# Side-chain swaps in a minibinder against a cyanobacterial globin

The target is a globin from Cyanobacteriota.

Target sequence: MSLPVEILQESFNKVKPYAGELGDRFYENLFTMYPEAKPLFAHTAMGKQKQMLVGSLVMTIDNLTNPEVLTSELKGLGARHVKYGALPAHYPLVGNALLATLEQYLKADWTPEVKEAWVAAYGAITAIMLDGADYPPEVLNLEGAAG

Starting minibinder: SLSPKTERAIQRIIDFQAGIMAPRLKGLRKSLREEEGWSEAEIEAELEFIARAQMLLSLVAFGQVNGVEISEADKERFVKIFLRKVKAKMRQ

Predicted starting complex, target first:
Amino acid sequence: MSLPVEILQESFNKVKPYAGELGDRFYENLFTMYPEAKPLFAHTAMGKQKQMLVGSLVMTIDNLTNPEVLTSELKGLGARHVKYGALPAHYPLVGNALLATLEQYLKADWTPEVKEAWVAAYGAITAIMLDGADYPPEVLNLEGAAG
Amino acid sequence: SLSPKTERAIQRIIDFQAGIMAPRLKGLRKSLREEEGWSEAEIEAELEFIARAQMLLSLVAFGQVNGVEISEADKERFVKIFLRKVKAKMRQ
């Protein structure tokens, strides 16, 4: 049940030369795929948001073998996102934009094996963040929301 | 039409998000008025635009995750309910 650390770190190292633009590309993809999201950032300091996104990715990849640090940081991140109005259902949308962004930079290196590794990593990150967010059951999923 | 289960789920999401959005929009109103010098009419239009976007994104996400098709008419109905609740909470 461990994440494929070597695959994740090796593939992310190939993306690092583009770190200066990674945040730009992510938000461009997010807004193209989900145009409803764009007005939510109209009054946001986007430079800072992009830096925080990239910083969170670096922190996550650097700490894949340090679960105490990773869990603590990601739980805190999840709790903060509740205050931004994020729902659990929003997390897969963000994941899709992240995967699309990684694919653009990795190109031929975006193999099925690499994709599966990042899908698994994002799922684990999401689980930890949702645990830290402590959403009421009625917004977690249809079963809890109907409850 | 939506099942009663789905209807209740969306209404609970609306209530949750209205509670989150209202204080954020109050803060934005203050900033736009005091720091940016926007007119009250400009501010009202912008806050409504942002609130509509939040609810529409939430409905897209809900539908995708739960495999539920939400008609445009139902989306507009839920957006109107959401806007009413956000505005009520902003007055508090």

Every structure described here, and every gain, loss or lack of change in binding, is computed rather than measured.

## Lys5→Ile/Glu46→Leu/Leu57→Ile

The starting design is the first template, the best design so far on which each variant is built. Its Lys5, in helix 1, touches target Leu142 and Ala146. In helix 2, Glu46 hydrogen-bonds to target His43, and Leu57 lies against target Glu36, Ala37 and His90. With all three swapped, computed binding goes down sharply. The binder has no reliable placement, and no single swap can be blamed.

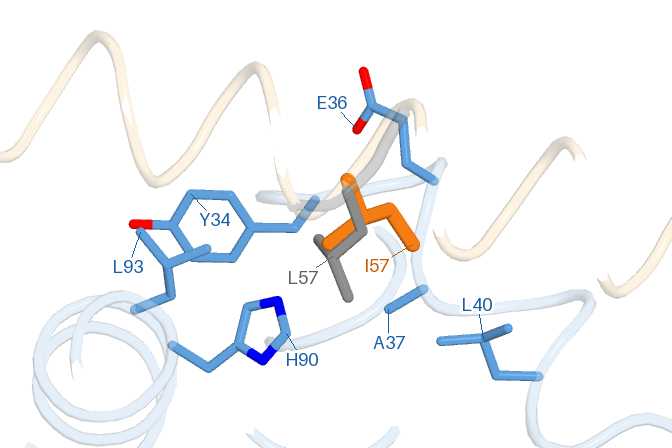
Leu57→Ile, laid onto the earlier design's pose, with the old side chain gray, the new one orange, and target residues including Glu36, Ala37 and His90 blue. The close-ups each come from a single predicted structure, whose polar contacts are dashed; the description keeps to bonds found in a majority of the models.

## Trp38→Tyr

Trp38, in a binder loop, rests against target His43. Tyrosine is computed to be about neutral and is not kept. The smaller ring only grazes His43, while binder Lys5 gains a salt bridge to target Glu143 and binder Ile20 loosens from target Gly85. These shifts may offset one another.

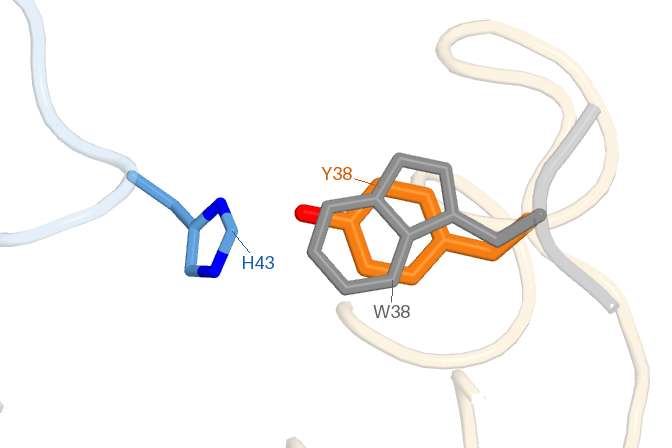
Trp38→Tyr beside target His43.

## Gln17→Leu/Ala53→Tyr/Val65→Tyr

Gln17, in helix 1, hydrogen-bonds to the backbone of target Gly85 and touches target Leu87; Ala53 and Val65, in helix 2, meet target Pro39 and Ala89 respectively. The combination is computed to be strongly unfavorable. No dependable pose emerges, and either the lost polar group or the added bulk could be responsible.

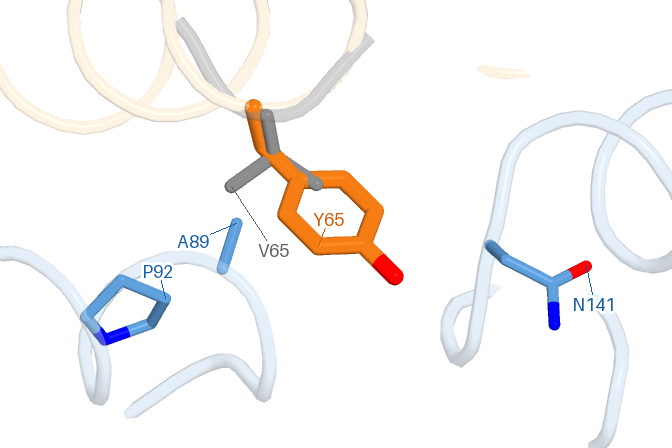
Val65→Tyr, laid onto the earlier design's pose, with target Ala89, Pro92 and Asn141.

## Arg8→Pro

Arg8, early in helix 1, only brushes target Ala146. The proline variant is more likely to bind, by the model, and becomes the template. Pro8 makes no steady contact with the target, and binder Ile20 eases away from target Gly85, so the contacts do not explain the gain.

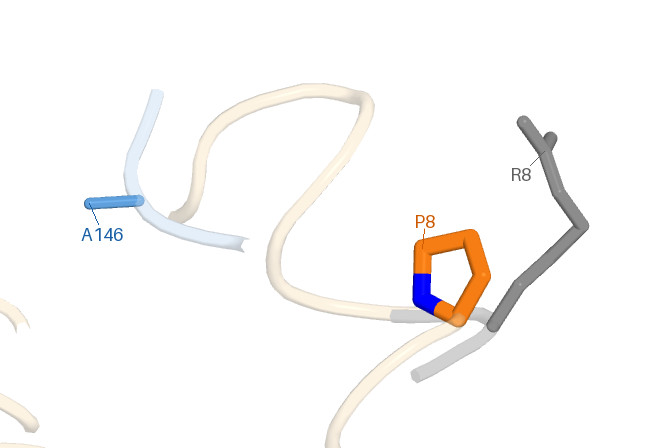
Arg8→Pro near target Ala146.

## Ile20→Met/Ile50→Met/Leu57→Val

Binder Ile20 skims target residues Val82 to Gly85, and Ile50 skims target Pro39, Leu40 and His43. Leu57 sits more firmly against target Glu36, Ala37 and His90. Computed binding goes far down with these swaps, and the complex is poorly defined. Both variants with a β-branched residue at position 57 fare badly, which hints at a preference for leucine, although neither isolates it.

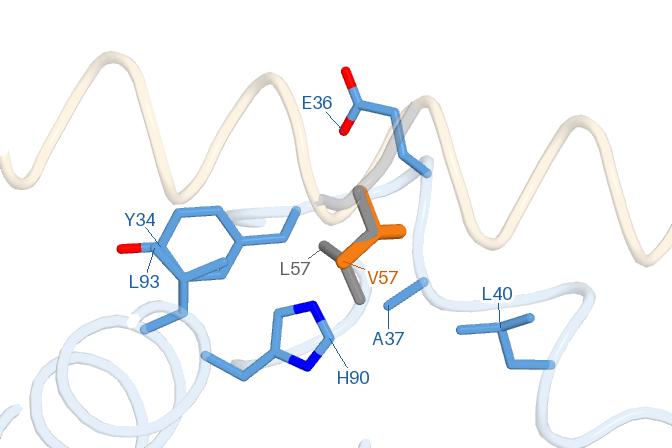
Leu57→Val among target residues including Glu36, Ala37 and His90.

## Gln54→Arg

Gln54, in helix 2, touches target Leu40 and hydrogen-bonds to the backbone of target Gly85. By the model, arginine makes this template much less likely to bind. No trustworthy pose shows why; perhaps the longer, charged side chain is hard to accommodate among these particular neighbors.

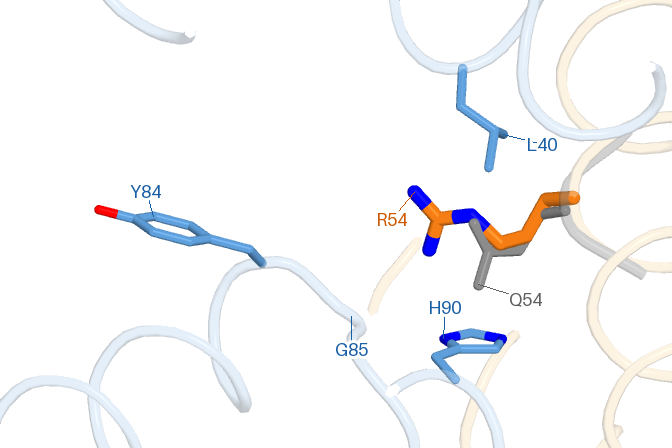
Gln54→Arg with target Leu40, Tyr84, Gly85 and His90.

## Phe16→Tyr

From helix 1, Phe16 nestles among target Leu87, Tyr135, Pro136 and Val139. Adding a hydroxyl is computed to be highly unfavorable. Tyrosine touches the same residues, so the contacts alone give no reason. A plausible cost is stripping water from a polar group in a largely nonpolar pocket.

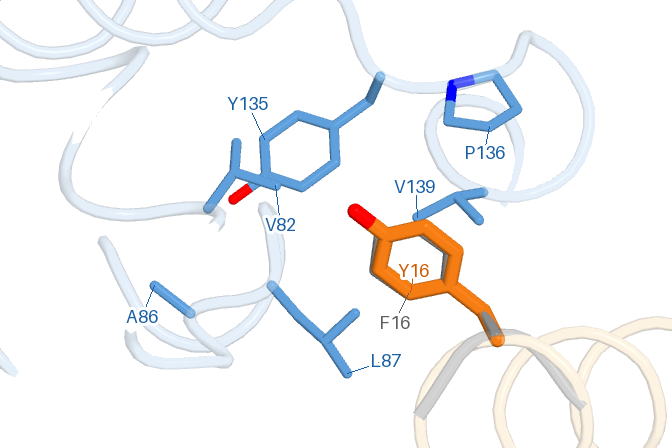
Phe16→Tyr amid target residues including Leu87, Tyr135, Pro136 and Val139.

## Ala51→Leu

Ala51, in helix 2, has no lasting contact with the target. On its swap to leucine, computed binding goes down steeply, and the binder's position becomes uncertain. The larger side chain may disturb the binder's own packing.

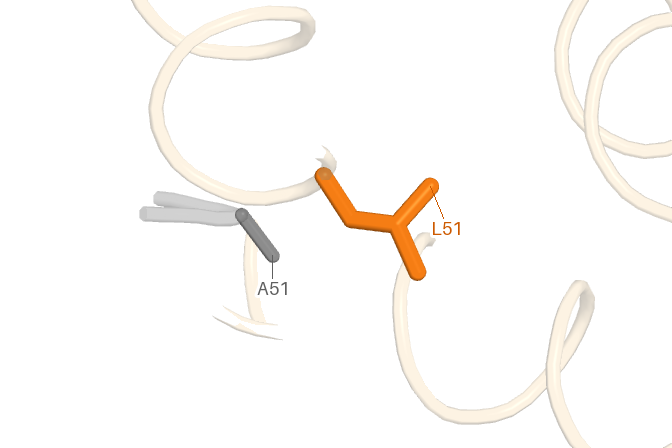
Ala51→Leu, with no target residue near enough to draw.

## Ala53→Tyr

The methyl group of binder Ala53 lies against target Pro39. Tyrosine, now tried alone, leaves the design far less likely to bind, by the model. There is no settled pose. Helix 2 probably approaches the target too closely here to admit a ring.

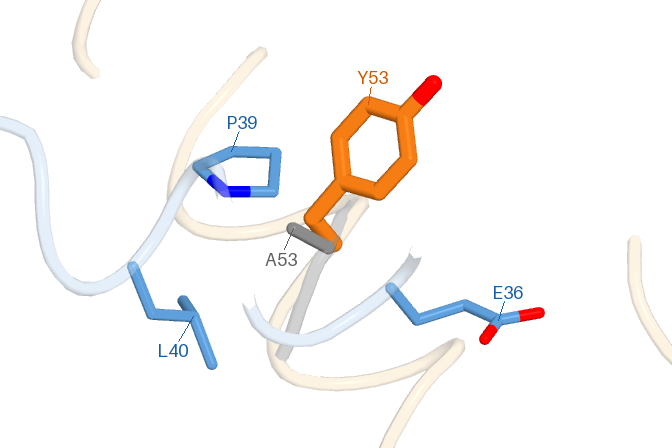
Ala53→Tyr with target Glu36, Pro39 and Leu40.

## Glu46→Asp

Binder Glu46 both hydrogen-bonds to target His43 and lies against it. Computed binding goes down with the shorter acid. Aspartate keeps the hydrogen bond but loses the packing, while binder Ile20 regains contact with target Gly85. Glutamate's extra methylene seems to matter.

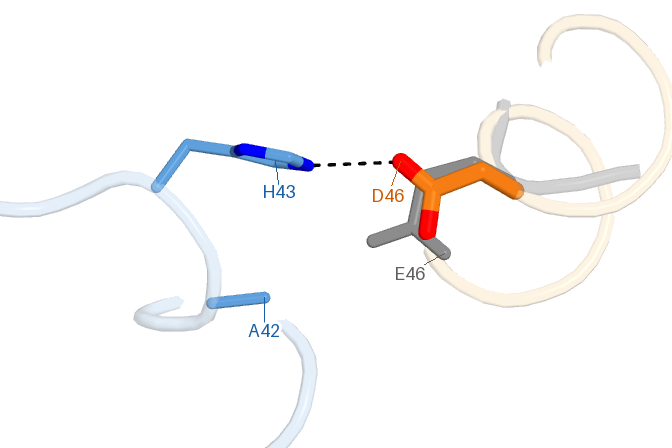
Glu46→Asp beside target Ala42 and His43.

## Gln17→Tyr

Binder Gln17 hydrogen-bonds to the target backbone at Gly85 and touches target Leu87. The swap is computed to be very unfavorable, and the model cannot place the binder reliably. A bulky, rigid ring is probably a poor substitute for a slender amide so near the target's main chain.

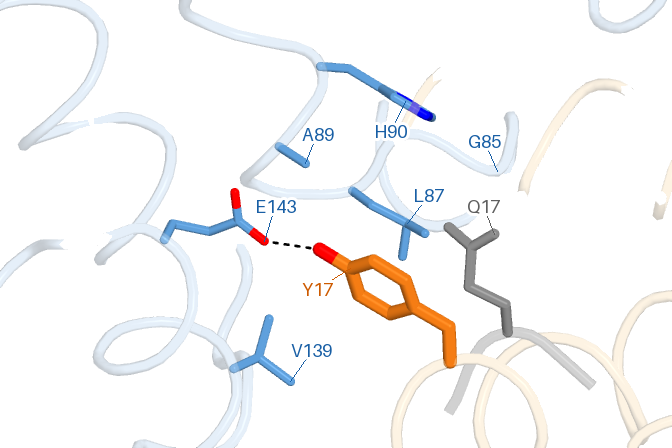
Gln17→Tyr with target residues including Gly85, Leu87 and His90.

## Phe49→Arg/Gln54→Arg/Val60→Leu

Along helix 2, Phe49 touches target Pro39, Gln54 engages target Leu40 and Gly85, and Val60 meets target Glu36. Computed binding goes up, and all three swaps enter the template.

Arg54 stays against Leu40 and hydrogen-bonds to the target backbone at Tyr84 and Gly85. Leu60 reaches target Tyr34, while Arg49 only grazes target Pro39 and Ala42. Binder Phe16 and Ile20 gain contact with target Val82 and Gly85 respectively, whereas binder Arg24 and Leu56 let go of target Tyr84 and Glu36. Arginine is a good donor to backbone carbonyls, but Gln54→Arg alone is strongly unfavorable in the model. Its effect appears to depend on one or both companions, and the credit belongs to the set.

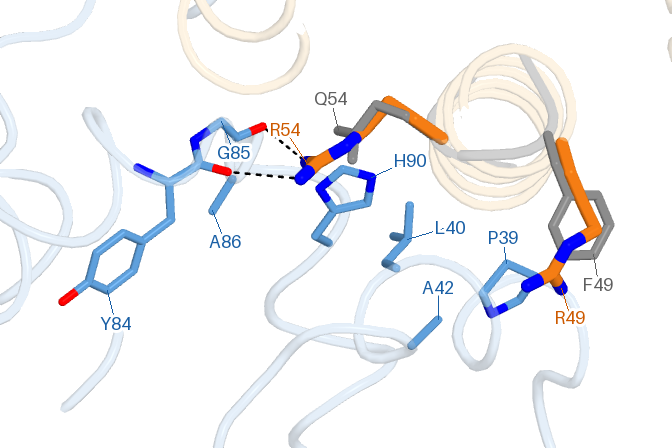
Gln54→Arg and Phe49→Arg with target residues including Pro39, Leu40, Tyr84 and Gly85.

## Thr6→Val/Ala53→Gly/Val65→Ala

Thr6, in helix 1, lightly touches target Ala145 and Ala146; binder Ala53 and Val65 rest on target Pro39 and Ala89. Computed binding stays about level, and the template is unchanged. All three new residues make only glancing contacts. Binder Lys5, Ala9 and Leu56 pick up target Glu143, Leu142 and Glu36 respectively, which may compensate.

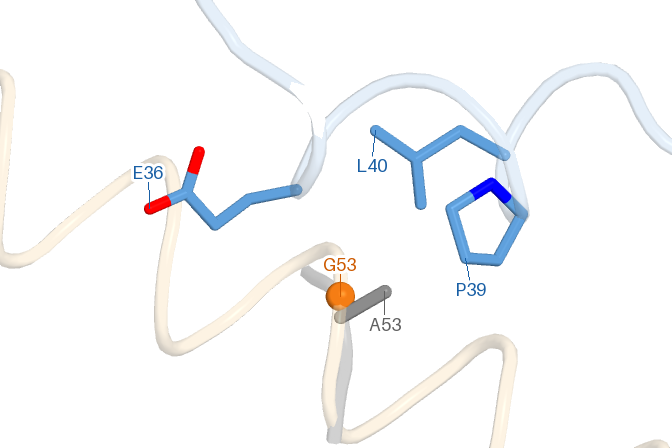
Ala53→Gly with target Glu36, Pro39 and Leu40.

## Phe16→Tyr on the Arg54 template

Binder Phe16 now touches target Val82 as well as Leu87, Tyr135, Pro136 and Val139. Tyrosine is again computed to be unfavorable. It loses Val82, binder Ile13 leaves target Leu87, and binder Arg12 loses a hydrogen bond to the backbone of target Glu138. A penalty in both backgrounds suggests that the pocket itself disfavors the hydroxyl.

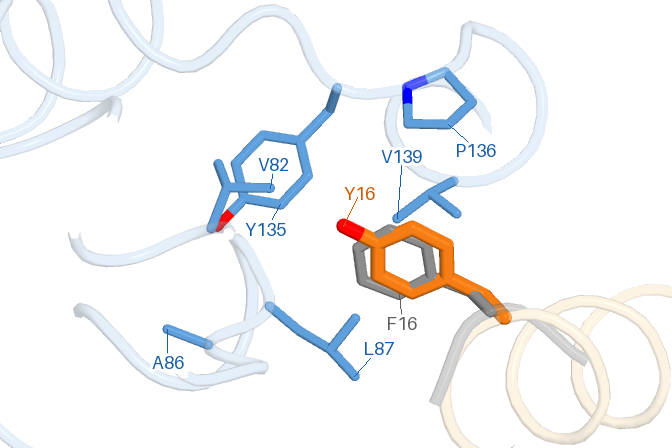
Phe16→Tyr with target residues including Val82, Leu87 and Tyr135.

## Ile20→Tyr

Ile20, in helix 1, sits against target Gly85. By the model, the tyrosine variant is less likely to bind. The ring spreads over target Lys83, Tyr84 and Gly85, with a hydrogen bond to the Tyr84 backbone, but binder Leu57 parts from target His90. Richer local contact may come at the expense of how helix 2 is seated.

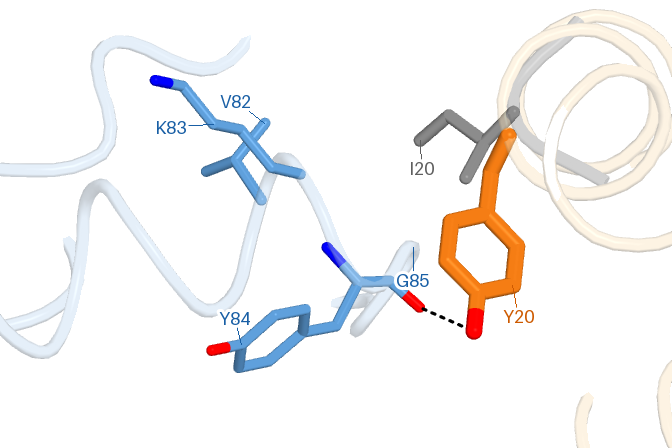
Ile20→Tyr alongside target Val82, Lys83, Tyr84 and Gly85.

## Arg49→Leu

Binder Arg49 makes only faint contact with target Pro39 and Ala42. Leucine sends computed binding far down. It lies closer against Pro39, as the original phenylalanine does, while binder Gln17 loses target Leu87. These changes hardly explain so large a drop; arginine's charge or its ease in water may be useful here.

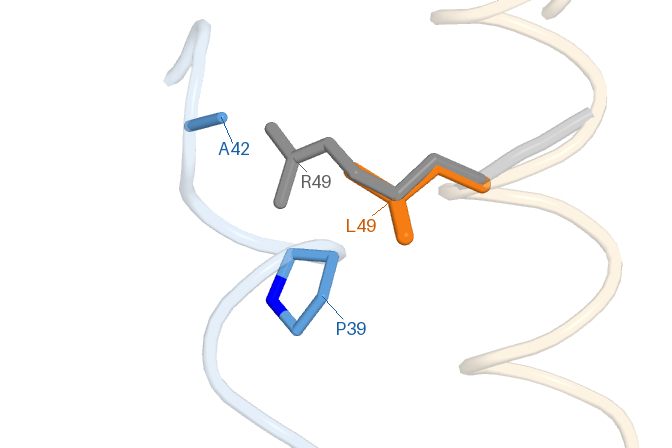
Arg49→Leu near target Pro39 and Ala42.

## Glu46→Tyr/Ala61→Asn/Val68→Phe

Binder Glu46 holds target His43, Ala61 in helix 2 fits among target Ala89, His90 and Leu93, and the binder's loop residue Val68 brushes target Ala146. Together the swaps are computed to be severely unfavorable, with no well-defined complex. Loss of the acid and crowding at position 61 are both plausible causes, but neither is isolated.

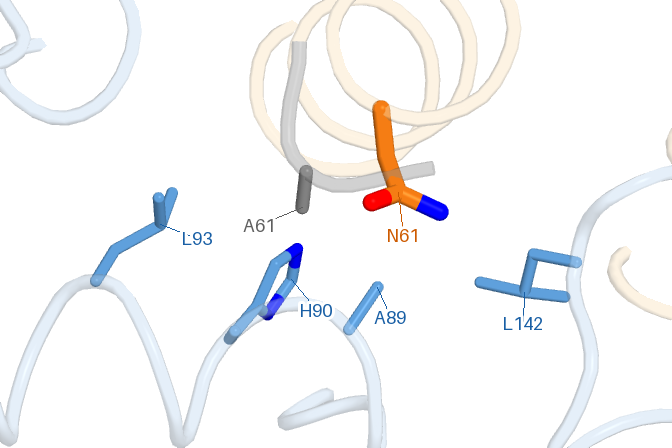
Ala61→Asn with target Ala89, His90, Leu93 and Leu142.

## Ser58→Asp

Ser58, in helix 2, hydrogen-bonds to target His90. Aspartate is computed to be favorable and joins the template. It keeps that bond and adds contact with target Leu87. Binder Gln17 shifts its packing from target Leu87 to Gly85, binder Arg24 and Leu56 regain target Tyr84 and Glu36, and binder Leu57 loses His90. A carboxylate may be a stronger partner for the histidine than a hydroxyl is.

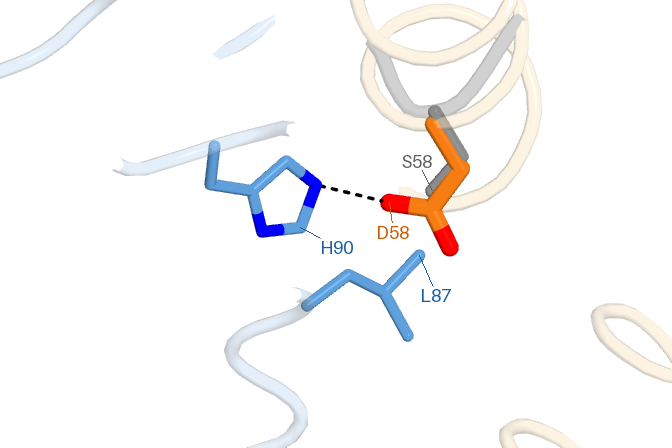
Ser58→Asp with target Leu87 and His90.

## Glu46→His

Glu46 shares target His43 with binder Leu28, Leu32 and Trp38. With histidine in its place, computed binding goes down by a wide margin. His46 still touches and hydrogen-bonds to His43, but Leu32 and Trp38 lose their hold on it, and binder Leu56 leaves target Glu36. Glutamate's reach and charge together probably suit this cluster, since neither aspartate nor histidine matches it despite keeping the bond.

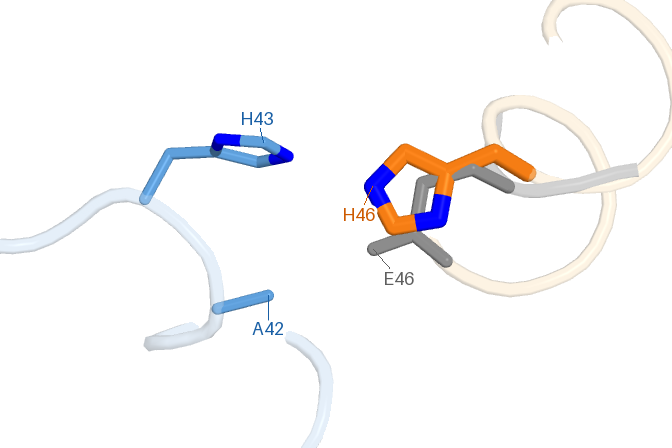
Glu46→His beside target Ala42 and His43.

## The resulting design

The best design overall carries Arg8→Pro/Phe49→Arg/Gln54→Arg/Ser58→Asp/Val60→Leu. By the model, it is far more likely to bind than the starting design, and its interface is predicted with confidence.

Final sequence: SLSPKTEPAIQRIIDFQAGIMAPRLKGLRKSLREEEGWSEAEIEAELERIARARMLLDLLAFGQVNGVEISEADKERFVKIFLRKVKAKMRQ

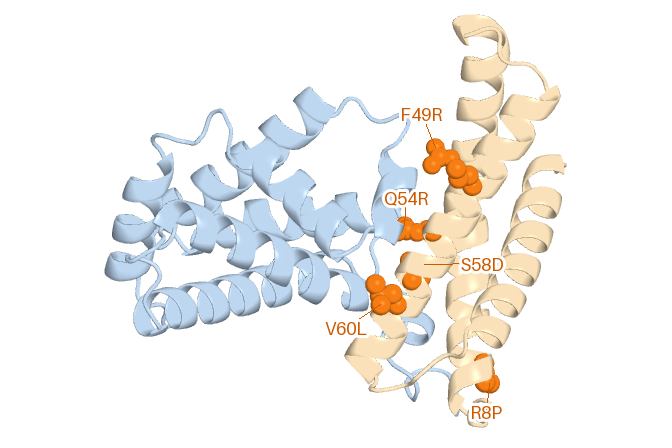
The whole final complex, with the target pale blue, the binder pale orange, and side chains that differ from the start as orange spheres.

## What this globin wants from a binder

On binder helix 1, the predictions favor phenylalanine at 16, in the target pocket of Val82, Leu87, Tyr135, Pro136 and Val139, and glutamine at 17, bonded to the backbone of target Gly85. On helix 2, they favor acids facing the target's histidines: glutamate at 46 for His43, supported by binder Leu28, Leu32 and Trp38, and aspartate at 58 for His90.

They also favor a small residue at binder position 53, opposite target Pro39, and Arg49, Arg54 and Leu60 as a set, with the last two resting on target Leu40 and Tyr34. Keeping binder Leu57 and Ala61 looks prudent, though that evidence comes only from combined swaps. Proline at binder position 8 helps for reasons the contacts do not reveal.

The predictions weigh against tyrosine at binder positions 16, 17, 20 and 53, leucine at 49 and 51, and aspartate or histidine at 46. An added contact or a preserved hydrogen bond does not by itself raise computed binding; each side chain also has to suit the interface around it.